# Side-chain swaps in a nanobody against an MmcQ/YjbR family protein

The target is an MmcQ/YjbR family DNA-binding protein: MATTWADVDELAGRLPGAEARVAHEGSPAWHAGRHTFARLRWDDDGRELVQVWTGEMDTEPALADRRDTFVRIDTFRYRVTMWARLDRLDRSELAELLLESYDIRGGRRRRGTTGLDDLLR

The starting nanobody, numbered sequentially along its chain, is: QVQLQESGGGLVQPGGSLRLSCAASGSISGILYIGWYRQAPGKQRELVAAILSSGIPIYADSVKGRFTISRDNAKNTVYLQMNSLKPEDTAVYYCTAVSSAERKQYWGQGTQVTVSS

Predicted complex (target, then binder):
């Protein structure tokens, strides 16, 4: 089942200490403390993208296999910023991306035992 | 296109209350949030409050506890209840909406709120 930004709001809202924000340019976003871990973007066709962070360079094979879904935006000090087409993700995939991004952006110390299963319940 | 119609501004004494309304019409499917920014003379426009389509409210720190944003989905109208108003709340208040379907942020024309003795 395809996802939308509404799914991001539902899943991100379950992460401890996560707060909804409006980014400077007006896009909705989610923060762990002062750090953004999810931000809405659009592609040229108006499709919803989620901007997220991942810390694994082993995502390159997955990116190569799914270039219709993932676009790498930046790599900085072992962190990859990417866009993912929400209409090409299911909720489980989205939850995994959000949790990893949340951890990388400083949320891991806040989440205690909250994990993927808790997001998907 | 989205059309935003604001109402409810005016002059009020410190400690008073006002309620702003923003009625949205047109291509309103795909709106991700409706909210309010304000701009005082010589200041940058700043977010005041927003309500996501999910119902989650967002508030600037300067208004938390004093302002409440709410939505009437049947009327596609968002309200900003402003209590305990202070002179520093004096500004032009702009309704705004972000539409995913149209990839665009829409703005109302603004309504003046003046808090003065």
């Amino acid at each position: 089942m395809a996802t939308t930004w509404a799914d991001v709001d539902e899943l991100a809202g379950r992460l401890p200490g996560a707060e909804a924000r409006v980014a400077h340019e007006g896009s909705p976003a989610w923060h762990a403390g002062r750090h953004t871990f999810a931000r809405l973007r659009w592609d040229d066709d108006g499709r919803e993208l989620v901007q997220v962070w991942t810390g694994e360079m082993d995502t390159e094979p997955a990116l190569a296999d799914r270039r219709d879904t993932f676009v790498r935006i930046d790599t900085f000090r072992y962190r990859v910023t990417m866009w993912a087409r929400l209409d090409r993700l299911d909720r489980s995939e989205l939850a995994e991306l959000l949790l990893e991004s949340y951890d990388i952006r400083g949320g891991r110390r806040r989440r205690g035992t909250t994990g993927l299963d808790d997001l998907l319940r | 296109q989205v059309q935003l119609q604001e109402s409810g501004g005016g002059l009020v004494q410190p400690g008073g209350s006002l309620r702003l309304s923003c009625a949205a019409s047109g291509s309103i499917s795909g709106i991700l949030y409706i909210g309010w920014y304000r701009q005082a003379p010589g200041k940058q426009r700043e977010l005041v409050a927003a309500i996501l389509s999910s119902g989650i409210p967002i508030y600037a720190d300067s208004v938390k506890g004093r302002f409440t944003i709410s939505r009437d989905n049947a009327k596609n109208t968002v309200y900003l209840q402003m209590n305990s108003l202070k002179p520093e709340d004096t500004a032009v208040y702009y309704c705004t909406a972000v539409s995913s379907a149209e990839r665009k942020q829409y703005w109302g024309q603004g309504t003046q709120v003046t808090v003065s003795s």

Every structure here is modeled and every binding outcome is a prediction drawn from it, not a measurement.

## Trial 1: positions 52, 54 and 103

Swapping L to E at position 52, S to G at position 54 and R to P at position 103 yields a looser predicted binder than the start. Originally, R103 in the binder's CDR3 loop rests against target W42 and G46 and hydrogen-bonds to the backbone of D43 and D44. In CDR2, L52 grazes target D9 and A20, and S54 grazes D9.

The variant docks differently: E52 forms salt bridges with target R39 and R41, P103 meets target D68 and V71, and G54 has no steady partner. New salt bridges need not mean a better interface, and the starting design stays.

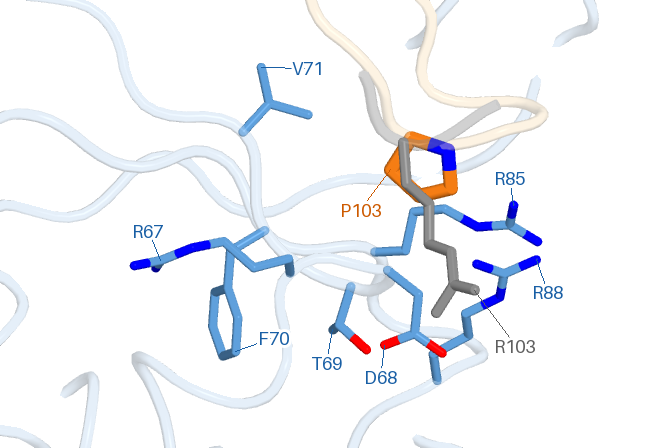
R to P at position 103 near target D68 and V71, with the old binder laid onto the new pose (old side chain gray, new orange, target residues blue). Here and below, any dashes link polar atoms that lie close in one sampled model; the discussion ignores those that don't recur across predictions.

## Trial 2: positions 54, 98 and 100

Under S to N at position 54, V to I at position 98 and S to D at position 100, predicted binding is far worse. In the starting CDR3, V98 and S100 lie against target W42, and S100 hydrogen-bonds to W42 and E48. The variant has no reliable pose. Aspartate would put a negative charge beside E48, a plausible problem, though the swaps are not tested separately.

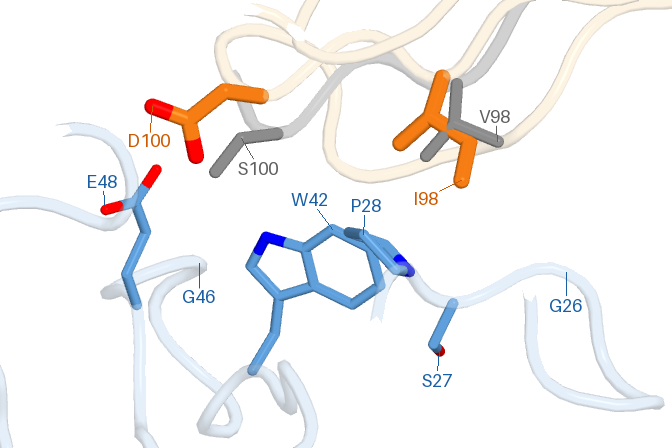
The swaps at positions 98 and 100 near target W42 and E48, laid onto the earlier pose.

## Trial 3: positions 103 and 105

It would seem that R to T at position 103 with Q to V at position 105 leaves predicted affinity much lower. No convincing complex emerges. Binder Q105 only brushes target E25 and G26, so suspicion falls on position 103, where threonine is probably too short to reach the backbone that arginine bonds to.

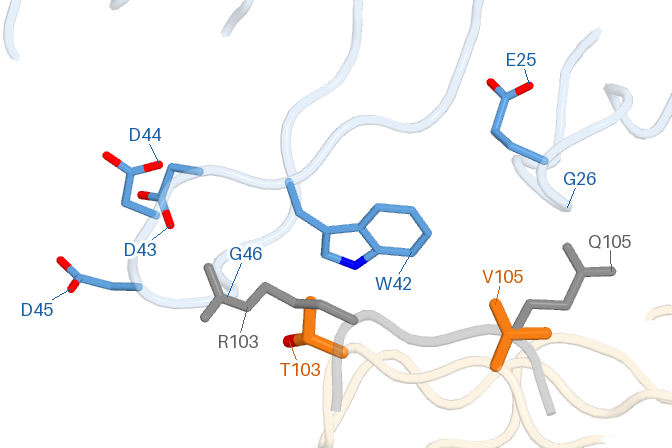
The swaps at positions 103 and 105, with target E25, G26 and W42 through G46.

## Trial 4: position 103

Looking at R to W at position 103, the predicted verdict is strongly unfavorable. This swap alone leaves the binder without a dependable pose. Tryptophan offers plenty of packing surface but lacks arginine's flexible reach and charged, hydrogen-bonding tip, which presumably suit the acidic stretch at target D43 and D44.

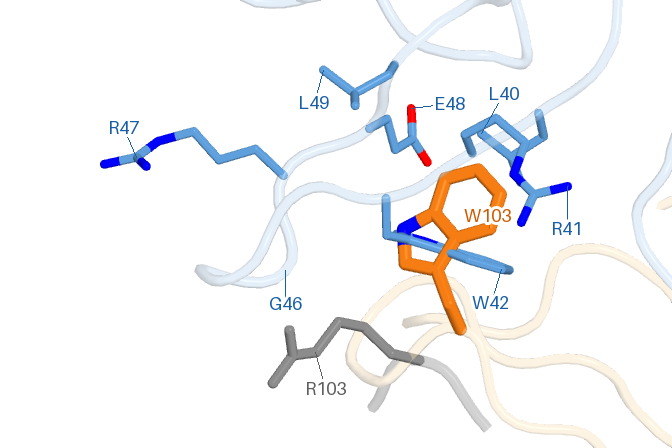
R to W at position 103 near target W42, G46 and E48, laid onto the earlier pose.

## Trial 5: positions 52, 57 and 58

If L to M at position 52, P to L at position 57 and I to A at position 58 are made together, the binder is predicted to bind better. In CDR2, M52 now settles against target P28, and L57 brushes target A20 where proline had no steady contact. A58 keeps isoleucine's packing on target A20 and R21.

Unchanged neighbors gain too: binder S54 hydrogen-bonds to the helix residue D9 of the target, and both S54 and I56 pack against it. The loop may be seating more closely, though no single swap can take the credit. All three carry forward as the best design so far.

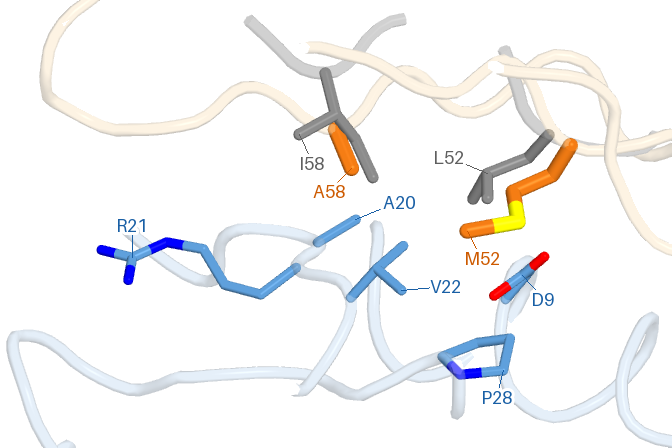
The swaps at positions 52 and 58, with target D9, A20, R21, V22 and P28.

## Trial 6: positions 32 and 57

For the variant with L to A at position 32 and L to Y at position 57, we'd expect much weaker binding than for the best design so far. Its placement on the target is uncertain. L32 in CDR1 had packed against target P28, and alanine probably leaves a gap there, although the bulky tyrosine near target A20 could also contribute.

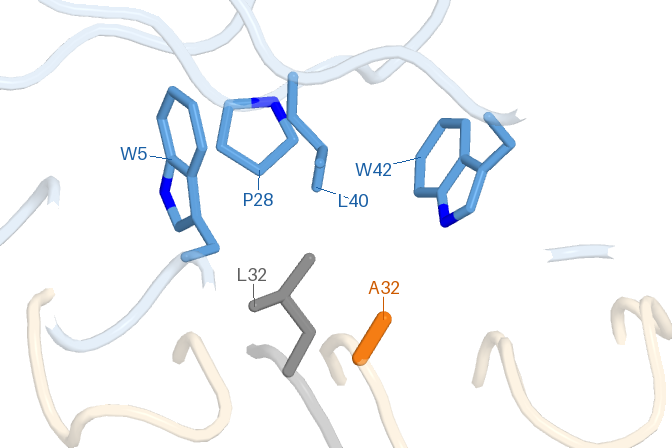
L to A at position 32, with target W5, P28, L40 and W42.

## Trial 7: positions 58 and 103

Swapping A to K at position 58 and R to N at position 103 yields a far looser predicted binder. With no trustworthy pose, the reasons are inferred from the old contacts. Lysine brings length and positive charge next to target R21, while asparagine gives up arginine's reach toward target D43 and D44.

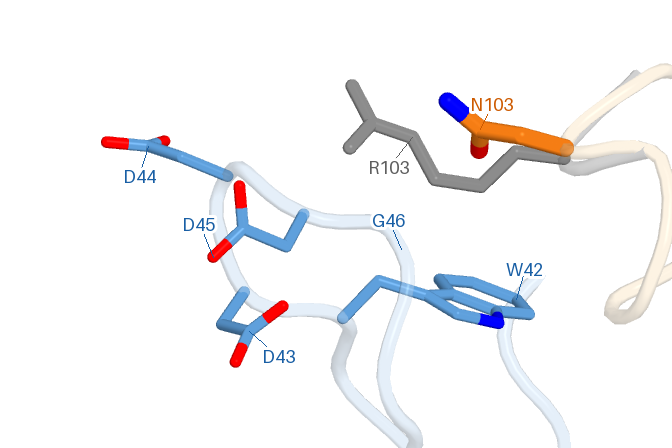
R to N at position 103 near target W42 through G46, laid onto the earlier pose.

## Trial 8: positions 56, 57 and 59

Under I to L at position 56, L to I at position 57 and Y to H at position 59, modeled binding is far worse. Binder I56 had packed on target D9 and W30, while L57 and Y59 sat lightly beside target A20. The variant fails to dock convincingly. Leucine and isoleucine differ only in branching, so shape may matter in this loop, but the histidine could equally be responsible.

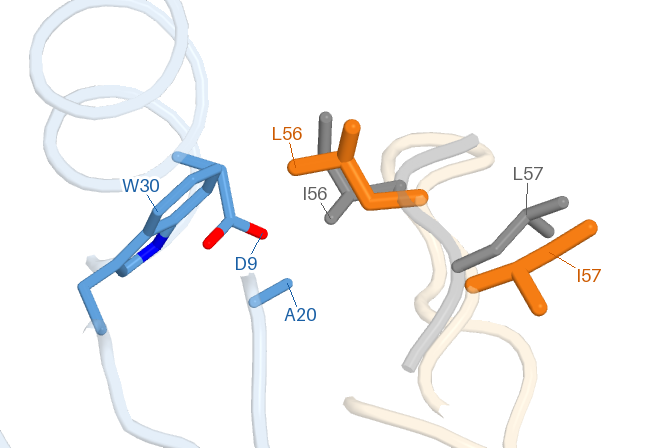
The swaps at positions 56 and 57, with target D9, A20 and W30.

## Trial 9: position 56

It would seem that I to V at position 56 leaves predicted affinity higher. Valine packs on the same target residues, D9 and W30, so the contacts alone do not explain the gain. It keeps isoleucine's branch near the backbone with one carbon fewer, which may fit more comfortably. V56 joins the best design so far.

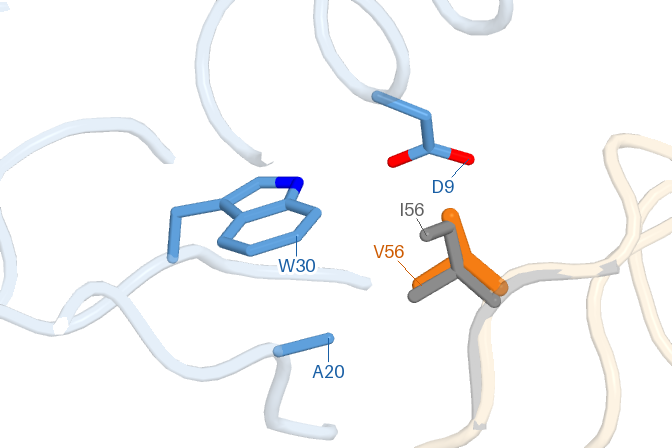
I to V at position 56, with target D9, A20 and W30.

## Trial 10: position 31

Looking at I to V at position 31, the predicted verdict is about neutral. Neither side chain at this CDR1 position touches the target steadily, which probably explains why the same trimming that helped at position 56 does little here. The binder keeps I31.

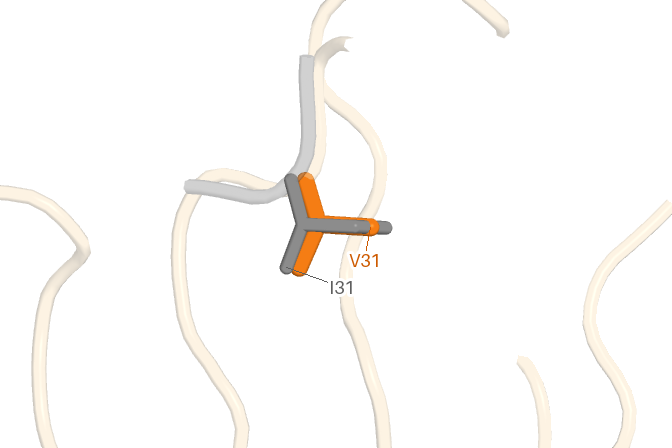
I to V at position 31, with no target residue close enough to draw.

## Trial 11: positions 58 and 59

If A to T at position 58 and Y to W at position 59 are made, the binder is predicted to bind worse. T58 gains a hydrogen bond to the backbone of target A20 but stops packing on R21, and W59 loses tyrosine's light touch on both. Binder framework residue D61 also loses its salt bridge to target R21, along with an unfavorable approach to target E19. The lost hold on R21 apparently outweighs these gains, and neither swap is kept.

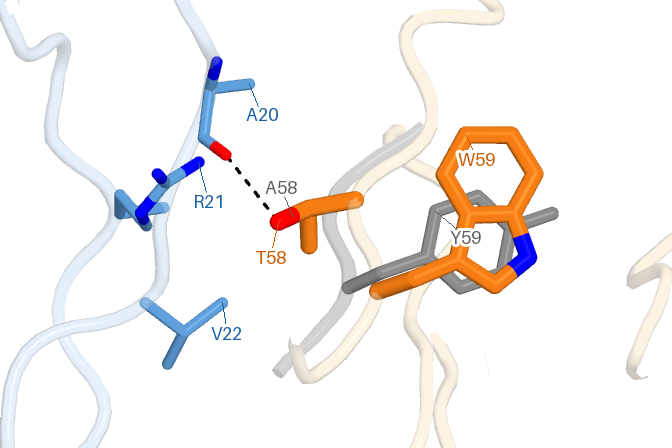
The swaps at positions 58 and 59, with target A20, R21 and V22.

## Trial 12: position 54

For the variant with S to G at position 54, we'd expect weaker binding than for the best design so far. Serine both packs against target D9 and hydrogen-bonds to it, whereas glycine makes no lasting contact. Because the swap stands alone, it is good evidence that this small polar side chain contributes, though glycine may also loosen the loop.

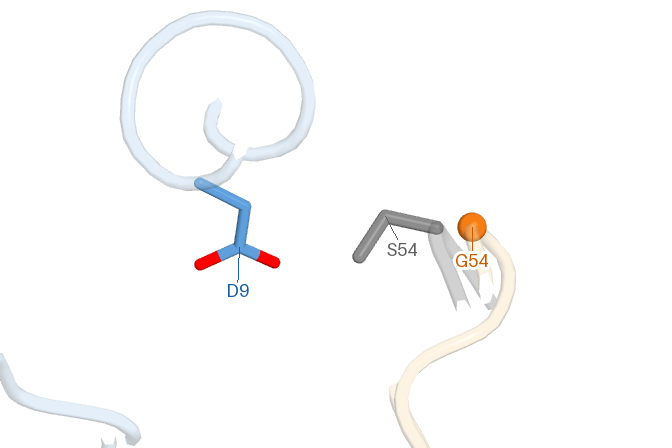
S to G at position 54, with target D9.

## Trial 13: positions 32 and 54

Swapping L to Q at position 32 and S to T at position 54 yields a much looser predicted binder. T54 keeps the hydrogen bond to target D9 and adds packing on A6. However, binder L32 had nestled among target W5, P28 and L40, and Q32 retains only L40.

CDR3 suffers as well: S100 trades its hydrogen bonds to target W42 and E48 for packing on W42, and R103 comes off that ring. The likelier cause is polar glutamine in a hydrophobic patch, but threonine is not cleared.

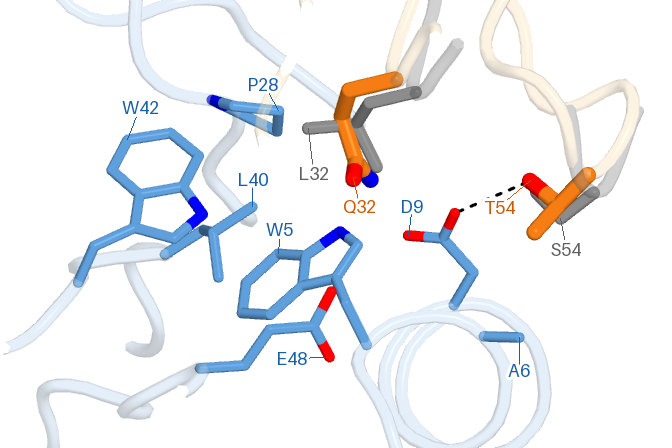
The swaps at positions 32 and 54, with target W5, A6, D9, P28, L40 and W42.

## Trial 14: position 103

Under R to M at position 103, predicted binding is far worse. Methionine still touches target G46 but loses the packing on W42 and the hydrogen bond to the D43 backbone. A long, flexible chain is evidently not enough. Together with the tryptophan result, this suggests that arginine's charged tip matters.

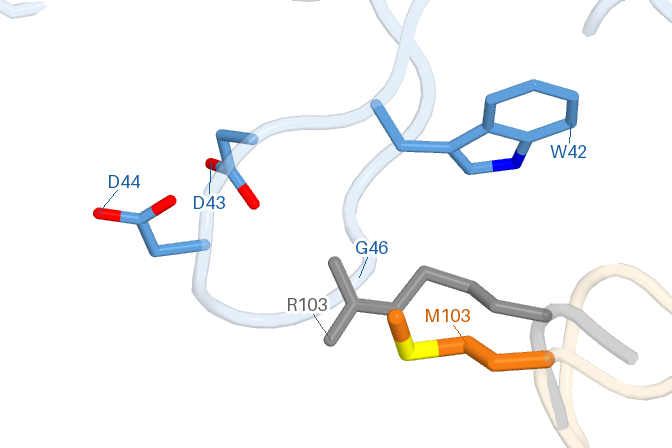
R to M at position 103, with target W42, D43, D44 and G46.

## Trial 15: positions 32, 54 and 100

It would seem that L to M at position 32, S to G at position 54 and S to N at position 100 leave predicted affinity much lower. No credible pose is found. Glycine at 54 is already costly alone. The larger drop here suggests further damage, either to binder L32's hydrophobic fit or to S100's hydrogen bonds with target W42 and E48.

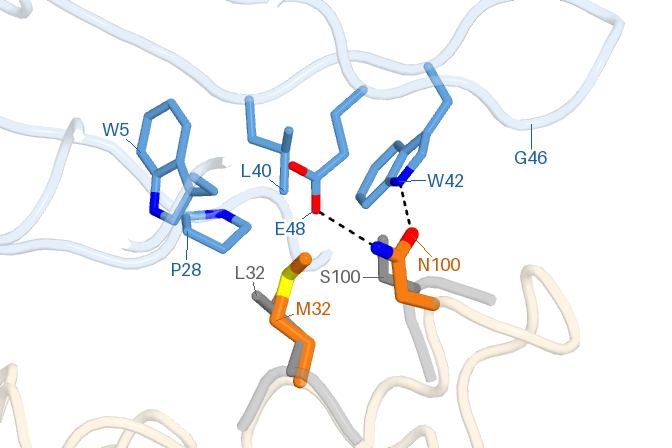
The swaps at positions 32 and 100, with target W5, P28, L40, W42 and E48.

## Trial 16: positions 32 and 54

Looking at L to N at position 32 with S to L at position 54, the predicted verdict is strongly unfavorable. The binder finds no settled placement. Both swaps seem mismatched: a polar amide faces hydrophobic target W5, P28 and L40, while a greasy side chain faces charged target D9.

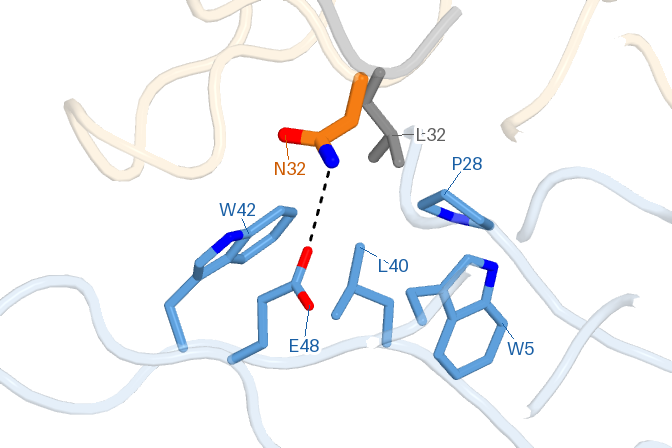
L to N at position 32, with target W5, P28, L40 and W42.

## Trial 17: position 33

If Y to D at position 33 is made, the binder is predicted to bind far worse. This CDR1 tyrosine lies against target V22, G26 and P28 and hydrogen-bonds to the G26 backbone. Short, charged aspartate is unlikely to replace either role, and the modeled pose becomes unreliable.

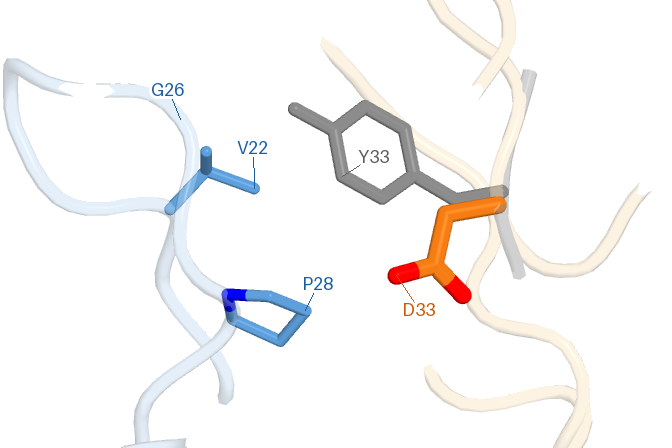
Y to D at position 33 near target V22, G26 and P28, laid onto the earlier pose.

## Trial 18: positions 34 and 57

For the variant with I to T at position 34 and L to M at position 57, we'd expect stronger binding than for the best design so far. Position 34 in CDR1 has no steady target contact before or after, and M57 merely brushes target A20, as leucine did. The contacts do not explain the gain, which may involve loop shape. Both swaps are kept.

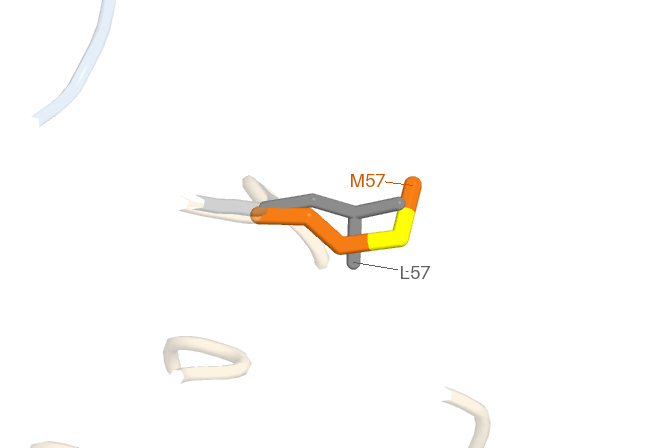
L to M at position 57, with no target residue close enough to draw.

## The best design and what the predictions favor

The best design overall comes from trial 18: QVQLQESGGGLVQPGGSLRLSCAASGSISGILYTGWYRQAPGKQRELVAAIMSSGVMAYADSVKGRFTISRDNAKNTVYLQMNSLKPEDTAVYYCTAVSSAERKQYWGQGTQVTVSS

It carries T34, M52, V56, M57 and A58, has a confidently modeled interface, and is predicted to bind far better than the start.

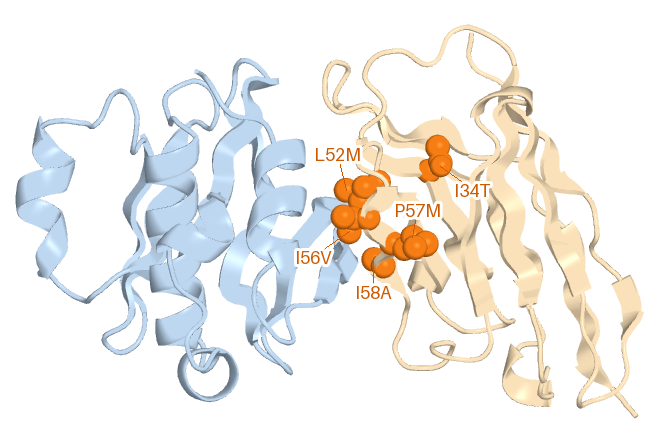
The whole final complex, target pale blue and binder pale orange, with side chains that differ from the start as orange spheres.

In CDR1, the predictions favor leucine at 32 against target W5, P28, L40 and W42, although its replacements were only tried alongside other swaps. They also favor tyrosine at 33, covering target V22 and P28 and bonding to the G26 backbone.

In CDR2, they favor a small hydrogen-bonding side chain at 54 for target D9 and compact, hydrophobic valine at 56 beside target W30. Methionine at 52 on target P28 and alanine at 58 on target A20 and R21 are supported as part of a group. The framework adds L47 against target V22 and salt bridges from D61 to target R21 and from K64 to target E19.

In CDR3, they favor serine at 100, bonding to target W42 and E48, and arginine at 103. Every variant lacking that arginine fares worse, even though its only steady contact in the final model is with target G46.

The predictions argue against polar or shortened side chains at 32 and 33, glycine at 54, and replacing R103. More tentatively, they discourage a negative charge facing target E48 and extra bulk or positive charge near target R21.